Mutating an antibody against a SnoaL-like domain-containing protein

The surface our antibody covered on its target, a SnoaL-like domain-containing protein, took in a stretch of helix, parts of several strands and the neighbouring loops. All structures and effects described here came from computational prediction, and real binding may differ.

The target was: MTQHLTIAQTYLAAWNEEDNERRRHLVGQAWAENTRYVDPLMQGEGQQGIAAMIEAARQKFPGYRFVLAGTPDGHGNFTRFSWRLISPDGDDVAGGTDVVSLNTEGRIDNVVGFLDGAVS

The starting antibody Fv was: VH: QVQLVQSGAEVKKPGASVKVSCKASGYNFLLYSIHWVRQAPGQGLEWVGWIFPLFGRPFYAQKFRGRVTMTRDTSISTAYMELSRLRSDDTAVYYCARANLLNPGGSDYLDPWGRGTLVTVSS VL: QAVLTQPPSVSGAPGQRVTISCTGSSSNNFEDQYVHWYQQLPGTAPKLLIYENNKRPSGVPDRFSGSKSGTSASLAITGLQAEDEADYYCQSYDYNSLALVFGGGTQLTVL

The two are predicted to dock like this:
């Protein structure tokens, strides 16, 4: 399993975790303390902010799943991967691409997300 | 400036359906939710539901599930609310209003509001 | 089934201070939710007056203020003016039903 695939899967596992306590644990393990996230809809800062952001999203879209699309790639400390958002009924309702960076300890310290069809 | 322009007043008979439109301008229609709120004559505000235009995902208040359909046409930045099997107590002004999709703290505020669409249901 | 309780009416003389209460329930997690306030002048759509408990949008005079403590929120209007005569609604979010909820509204009369 490539490093980029492992990073993408670790990242999406936190987004797909329905239990708030288990999700906070995943974020505490894999994200840096000074981590940042931004996309067109939301942003979060620090482990606590990332967990709260994901909880808010899951509250609005209960039962939805993020599925990895295509093959993650990257260079240096950056990983890029695409995903699809699948409704509880199995419908593909959205997609996007995230660029994730790791710090020197191998923890996620920055995420920039892009949503398909969302233009500024 | 951000604007929500609603379709004109409608008069309907019981059992009919009505479809109200809400055209958005001045902001990115795809990135904000649209809420529908109604107000019967002399009464307070009652939340009907919301839709997120990018995903097309609606959520309806329990009272209206089975009778309301919320849709959008992203090519013309317009949201729609359709209410079926109308009753006389559905007579109300129907407002659309914009909100952020995700707000930490779990509470969306509505800004701006459309001017409202009066729907009168009478025999 | 969440309910936000407001007094049906309040009144005050020009220049006075009035407050409008908005009370929620702990069973709906109200103490952890933001409260927003809307002003509805006769014959018009509601307009955002206070958001996120105590913030004023651009164009709202500073004589309007909001606060929240526990299960109670309050809108205060100082220096009451005739044009403040309107209906006022609080609004929050019911975590259990995943729905917006409004108070019943308060009619402000300026004497």

Residues were numbered sequentially along each chain. Initially, heavy-chain Phe52, Phe55, Leu101 and Leu102 covered a hydrophobic patch around target Leu41, Met42 and Phe61, while heavy-chain Asp108 formed a salt bridge with target Lys60. Each design was built from, and compared with, the best so far, which we called the reference.

1. Following light-chain p.Tyr93Ile, the complex showed impaired predicted binding. This CDR-L3 tyrosine had only grazed target Lys60, yet with isoleucine the antibody could not be placed reliably. So faint a contact did not explain the loss.

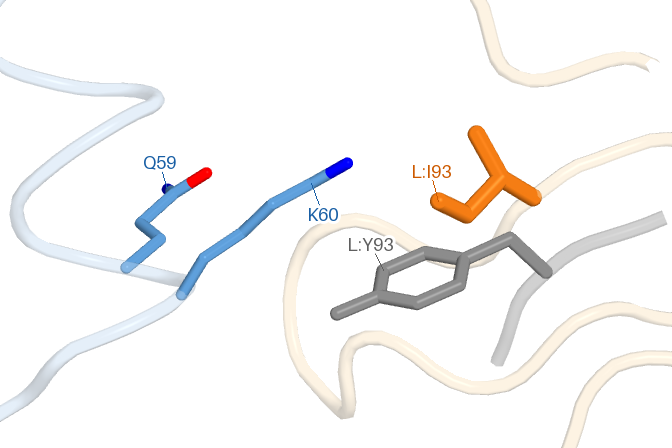
Light-chain p.Tyr93Ile beside target Gln59 and Lys60, with the old side chain gray, the new one orange and target residues blue. Only one of the repeated predictions is pictured each time, with dashes for its possible hydrogen bonds; the text follows the consensus of the predictions, so the two can differ.

2. For light-chain p.Tyr93Ile/p.Tyr95Trp, we computed weaker binding. Tyr95, also in CDR-L3, had rested against target Gln59. The pose was again uncertain, so the larger ring apparently did not compensate for the isoleucine.

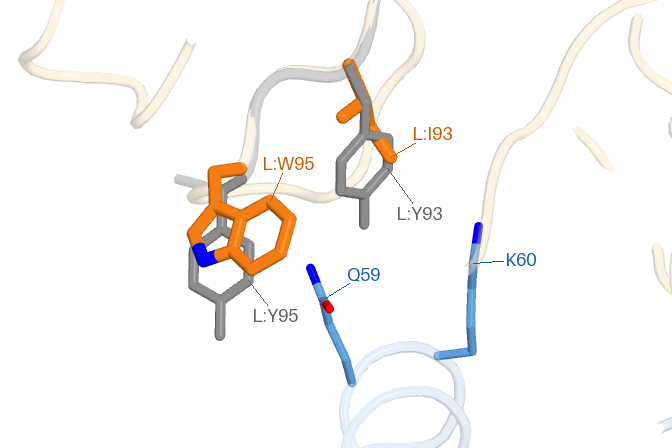
Light-chain p.Tyr93Ile/p.Tyr95Trp, overlaid on the reference pose, near target Gln59 and Lys60.

3. With heavy-chain p.Arg57Ser in place, modelled binding was weaker than for the reference. The CDR-H2 arginine had leaned on target Phe61, and the mutant gave no dependable pose. Serine was perhaps too small and polar for that hydrophobic surface.

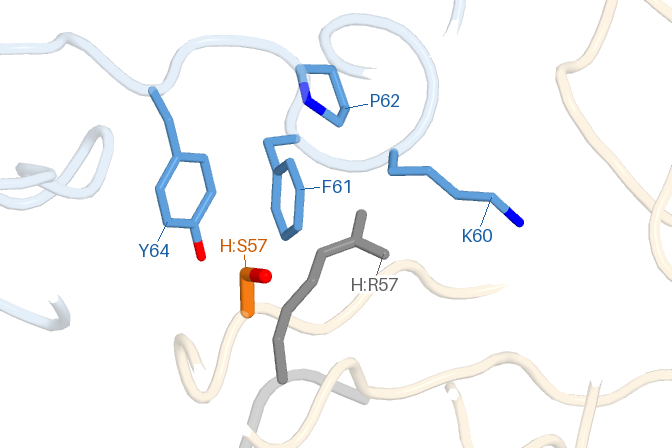
Heavy-chain p.Arg57Ser with target Lys60, Phe61, Pro62 and Tyr64.

4. With heavy-chain p.Phe52Tyr/p.Phe55Glu, predicted binding came out weaker. In CDR-H2, Phe52 had touched target Leu41, and Phe55 had nestled among target Phe61, Leu85 and Ala94. The new contacts could not be trusted. Burying a charge there would probably be costly, but neither mutation was tested alone.

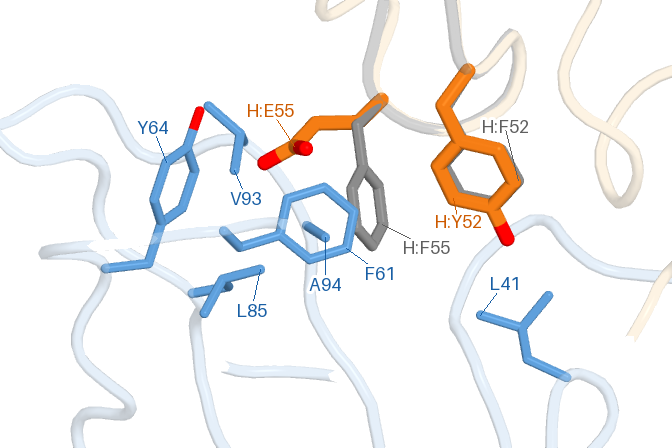
Heavy-chain p.Phe52Tyr/p.Phe55Glu, overlaid on the reference pose, near target Leu41, Phe61, Leu85 and Ala94.

5. Against the reference, heavy-chain p.Leu54Asp/p.Leu102Pro lost on predicted affinity. Leu54 in CDR-H2 had brushed target Leu115 through Ala118, while Leu102 in CDR-H3 had pressed on target Met42, Ala57 and Lys60. No convincing pose emerged; the added charge, proline's backbone constraint or both could have been responsible.

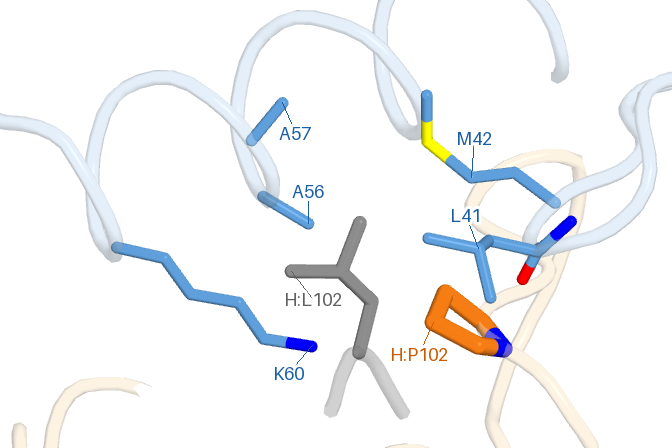
Heavy-chain p.Leu102Pro facing target Met42, Ala57 and Lys60.

6. As far as predicted binding went, light-chain p.Tyr95His was beneficial. The smaller histidine scarcely reached target Gln59, where tyrosine had packed. Meanwhile, heavy-chain Arg57 gained a salt bridge to target Asp89 and contact with target Val93, so the benefit may have been indirect. This became the reference.

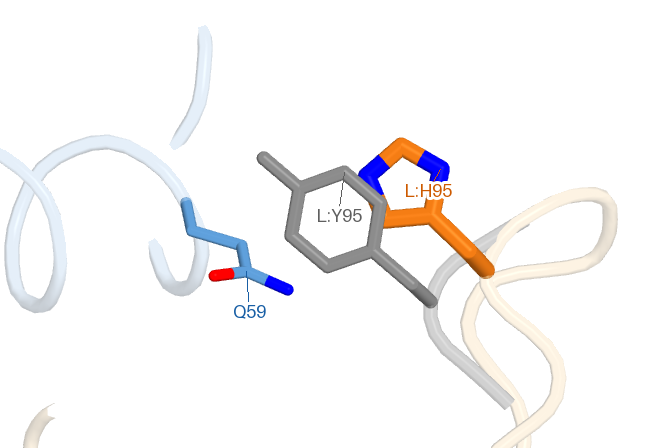
Light-chain p.Tyr95His beside target Gln59.

7. Following heavy-chain p.Leu110Phe, the complex showed improved modelled binding. Neither side chain at this CDR-H3 position touched the target consistently. Heavy-chain Asn28 recovered a hydrogen bond to the backbone of target Val119, and heavy-chain Leu54 left target Ala118. These shifts offered no clear explanation, but the mutation was carried forward.

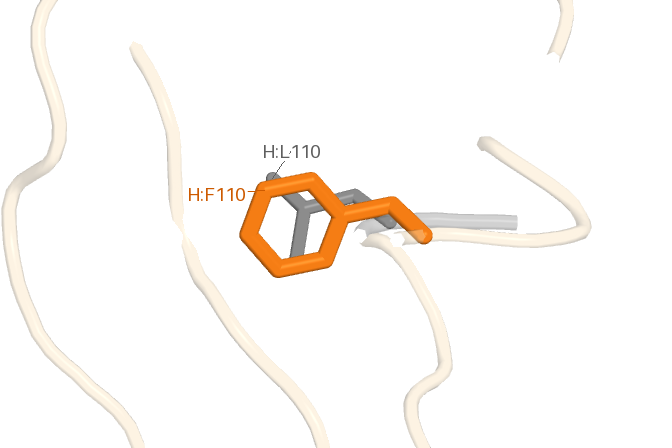
Heavy-chain p.Leu110Phe, with no target residue near enough to draw.

8. For heavy-chain p.Leu102Phe/light-chain p.Gln33Thr, we computed tighter binding. Phenylalanine kept leucine's contacts with target Met42, Ala56, Ala57 and Lys60 and added Leu41, plausibly filling the patch better. Position 33, in CDR-L1, made no lasting contact before or after. Heavy-chain Phe52 and Leu101 picked up target Phe61 and Leu41, respectively, and light-chain Tyr93 gained a hydrogen bond to target Gln59. Both mutations were kept, though this design could not separate their effects.

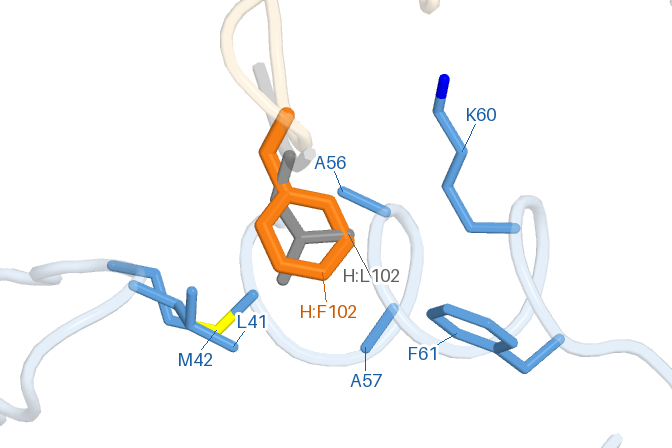
Heavy-chain p.Leu102Phe among target Leu41, Met42, Ala56, Ala57 and Lys60.

9. With heavy-chain p.Phe52Met in place, expected binding was far weaker than for the reference. The ring had lain against target Leu41 and Phe61; methionine met Lys60 and Phe61 instead. Despite new contacts elsewhere, heavy-chain Trp50 and Leu101 lost target Phe61, and heavy-chain Phe55 lost target Leu85. The rigid ring may have organized its neighbours as a flexible chain could not.

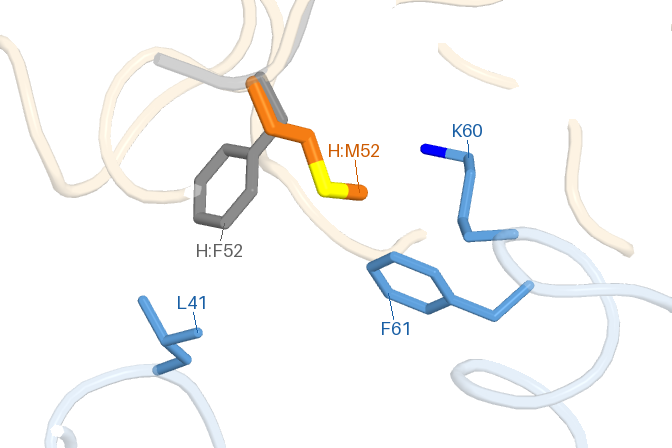
Heavy-chain p.Phe52Met with target Leu41, Lys60 and Phe61.

10. With light-chain p.Tyr93Asp, predicted binding came out weaker. Tyrosine had both packed against and hydrogen-bonded to target Gln59, whereas aspartate, presumably too short, held no stable contact. Heavy-chain Phe102 reached target Phe61, but heavy-chain Leu101 slipped off target Leu41.

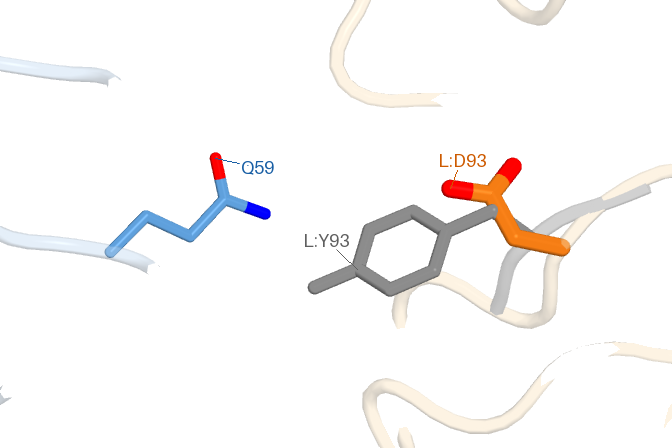
Light-chain p.Tyr93Asp beside target Gln59.

11. Against the reference, heavy-chain p.Leu54Asn/p.Arg57Ile lost on computed affinity. Position 54 traded packing against target Leu115 for a hydrogen bond to the backbone of target Asp116. Position 57 gave up a salt bridge, by then with target Asp91, while keeping target Val93 and adding Tyr64. The new hydrogen bond may not have repaid the lost hydrophobic contact, although either mutation could have contributed.

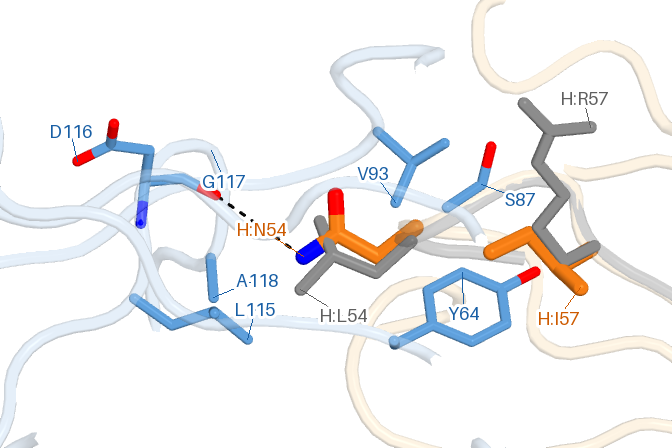
Heavy-chain p.Leu54Asn/p.Arg57Ile near target Tyr64, Val93, Leu115 and Asp116.

12. As far as predicted binding went, heavy-chain p.Phe102Leu/light-chain p.Tyr93Asp was severely detrimental. Leucine no longer reached target Leu41 or Ala56, aspartate again missed target Gln59, and the backbone of heavy-chain Leu101 lost its hydrogen bond to target Lys60. The aspartate alone had cost less, which suggested that the ring at 102 mattered in its own right.

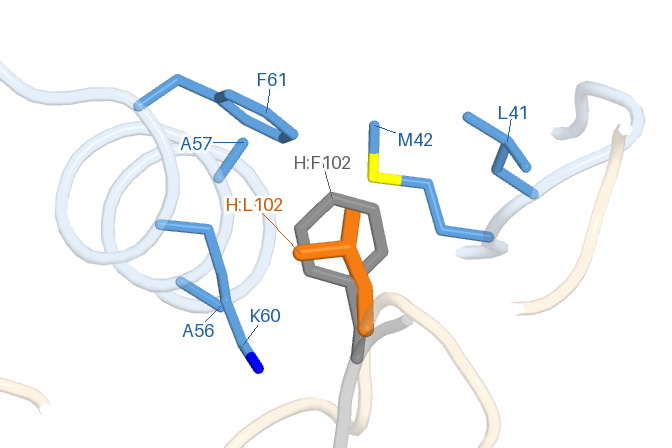
Heavy-chain p.Phe102Leu among target Leu41, Met42, Ala56, Ala57 and Lys60.

13. Following heavy-chain p.Arg57Val, the complex showed improved predicted binding. Valine surrendered the salt bridge to target Asp91 but sat against target Phe61 and Tyr64 as well as Val93. Heavy-chain Leu30 and Leu54 gained target Ala118, though heavy-chain Phe52 lost target Phe61 and heavy-chain Leu101 lost target Leu41. Compact hydrophobic packing seemed worth more here than charge; the earlier isoleucine may have been too bulky or offset by its partner mutation. This became the reference.

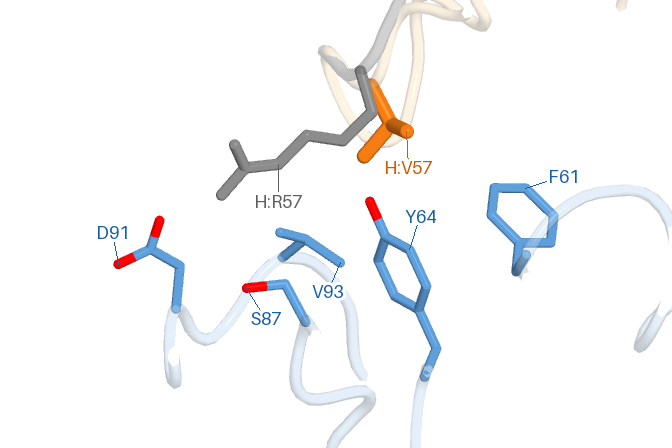
Heavy-chain p.Arg57Val with target Phe61, Tyr64, Asp91 and Val93.

14. For heavy-chain p.Tyr109Trp, we computed essentially unaltered binding. Neither aromatic residue at this CDR-H3 position engaged the target steadily. Heavy-chain Asn28 and Leu30 let go of target Ala118 at little apparent cost, and the mutation was not kept.

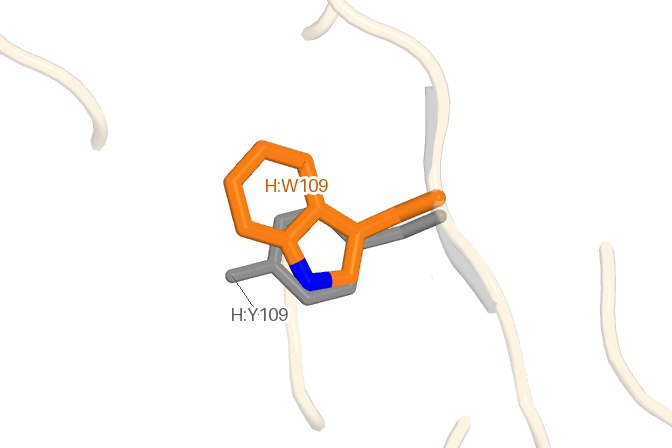
Heavy-chain p.Tyr109Trp, with no target residue near enough to draw.

The best overall was design 13, predicted to bind far better than the start. It carried heavy-chain p.Arg57Val/p.Leu102Phe/p.Leu110Phe and light-chain p.Gln33Thr/p.Tyr95His.

Its sequence was: VH: QVQLVQSGAEVKKPGASVKVSCKASGYNFLLYSIHWVRQAPGQGLEWVGWIFPLFGVPFYAQKFRGRVTMTRDTSISTAYMELSRLRSDDTAVYYCARANLFNPGGSDYFDPWGRGTLVTVSS VL: QAVLTQPPSVSGAPGQRVTISCTGSSSNNFEDTYVHWYQQLPGTAPKLLIYENNKRPSGVPDRFSGSKSGTSASLAITGLQAEDEADYYCQSYDHNSLALVFGGGTQLTVL

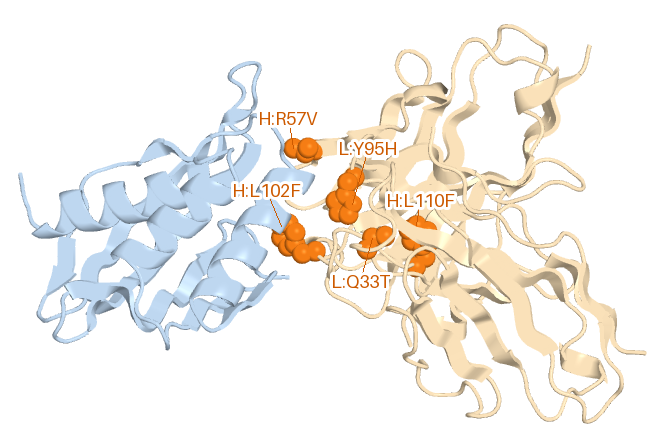
The final complex, with the target pale blue, the antibody pale orange and side chains differing from the start as orange spheres.

So what did this target want? The predictions favored a largely hydrophobic heavy-chain surface: aromatic rings at 50, 52, 55 and 102 around target Leu41, Met42 and Phe61, leucines at 31, 54 and 101, and a compact valine at 57. Target Lys60 supplied a polar anchor for heavy-chain Asp108 and the backbone of heavy-chain Leu101. They also favored light-chain Tyr93 and His95 and heavy-chain Phe110, although none was among the final contacts. They disfavored replacing the rings at heavy-chain 52 and 102 or light-chain 93 with nonaromatic side chains, serine at heavy-chain 57 and, on the evidence of paired mutations only, polar or acidic residues at heavy-chain 54 and 55.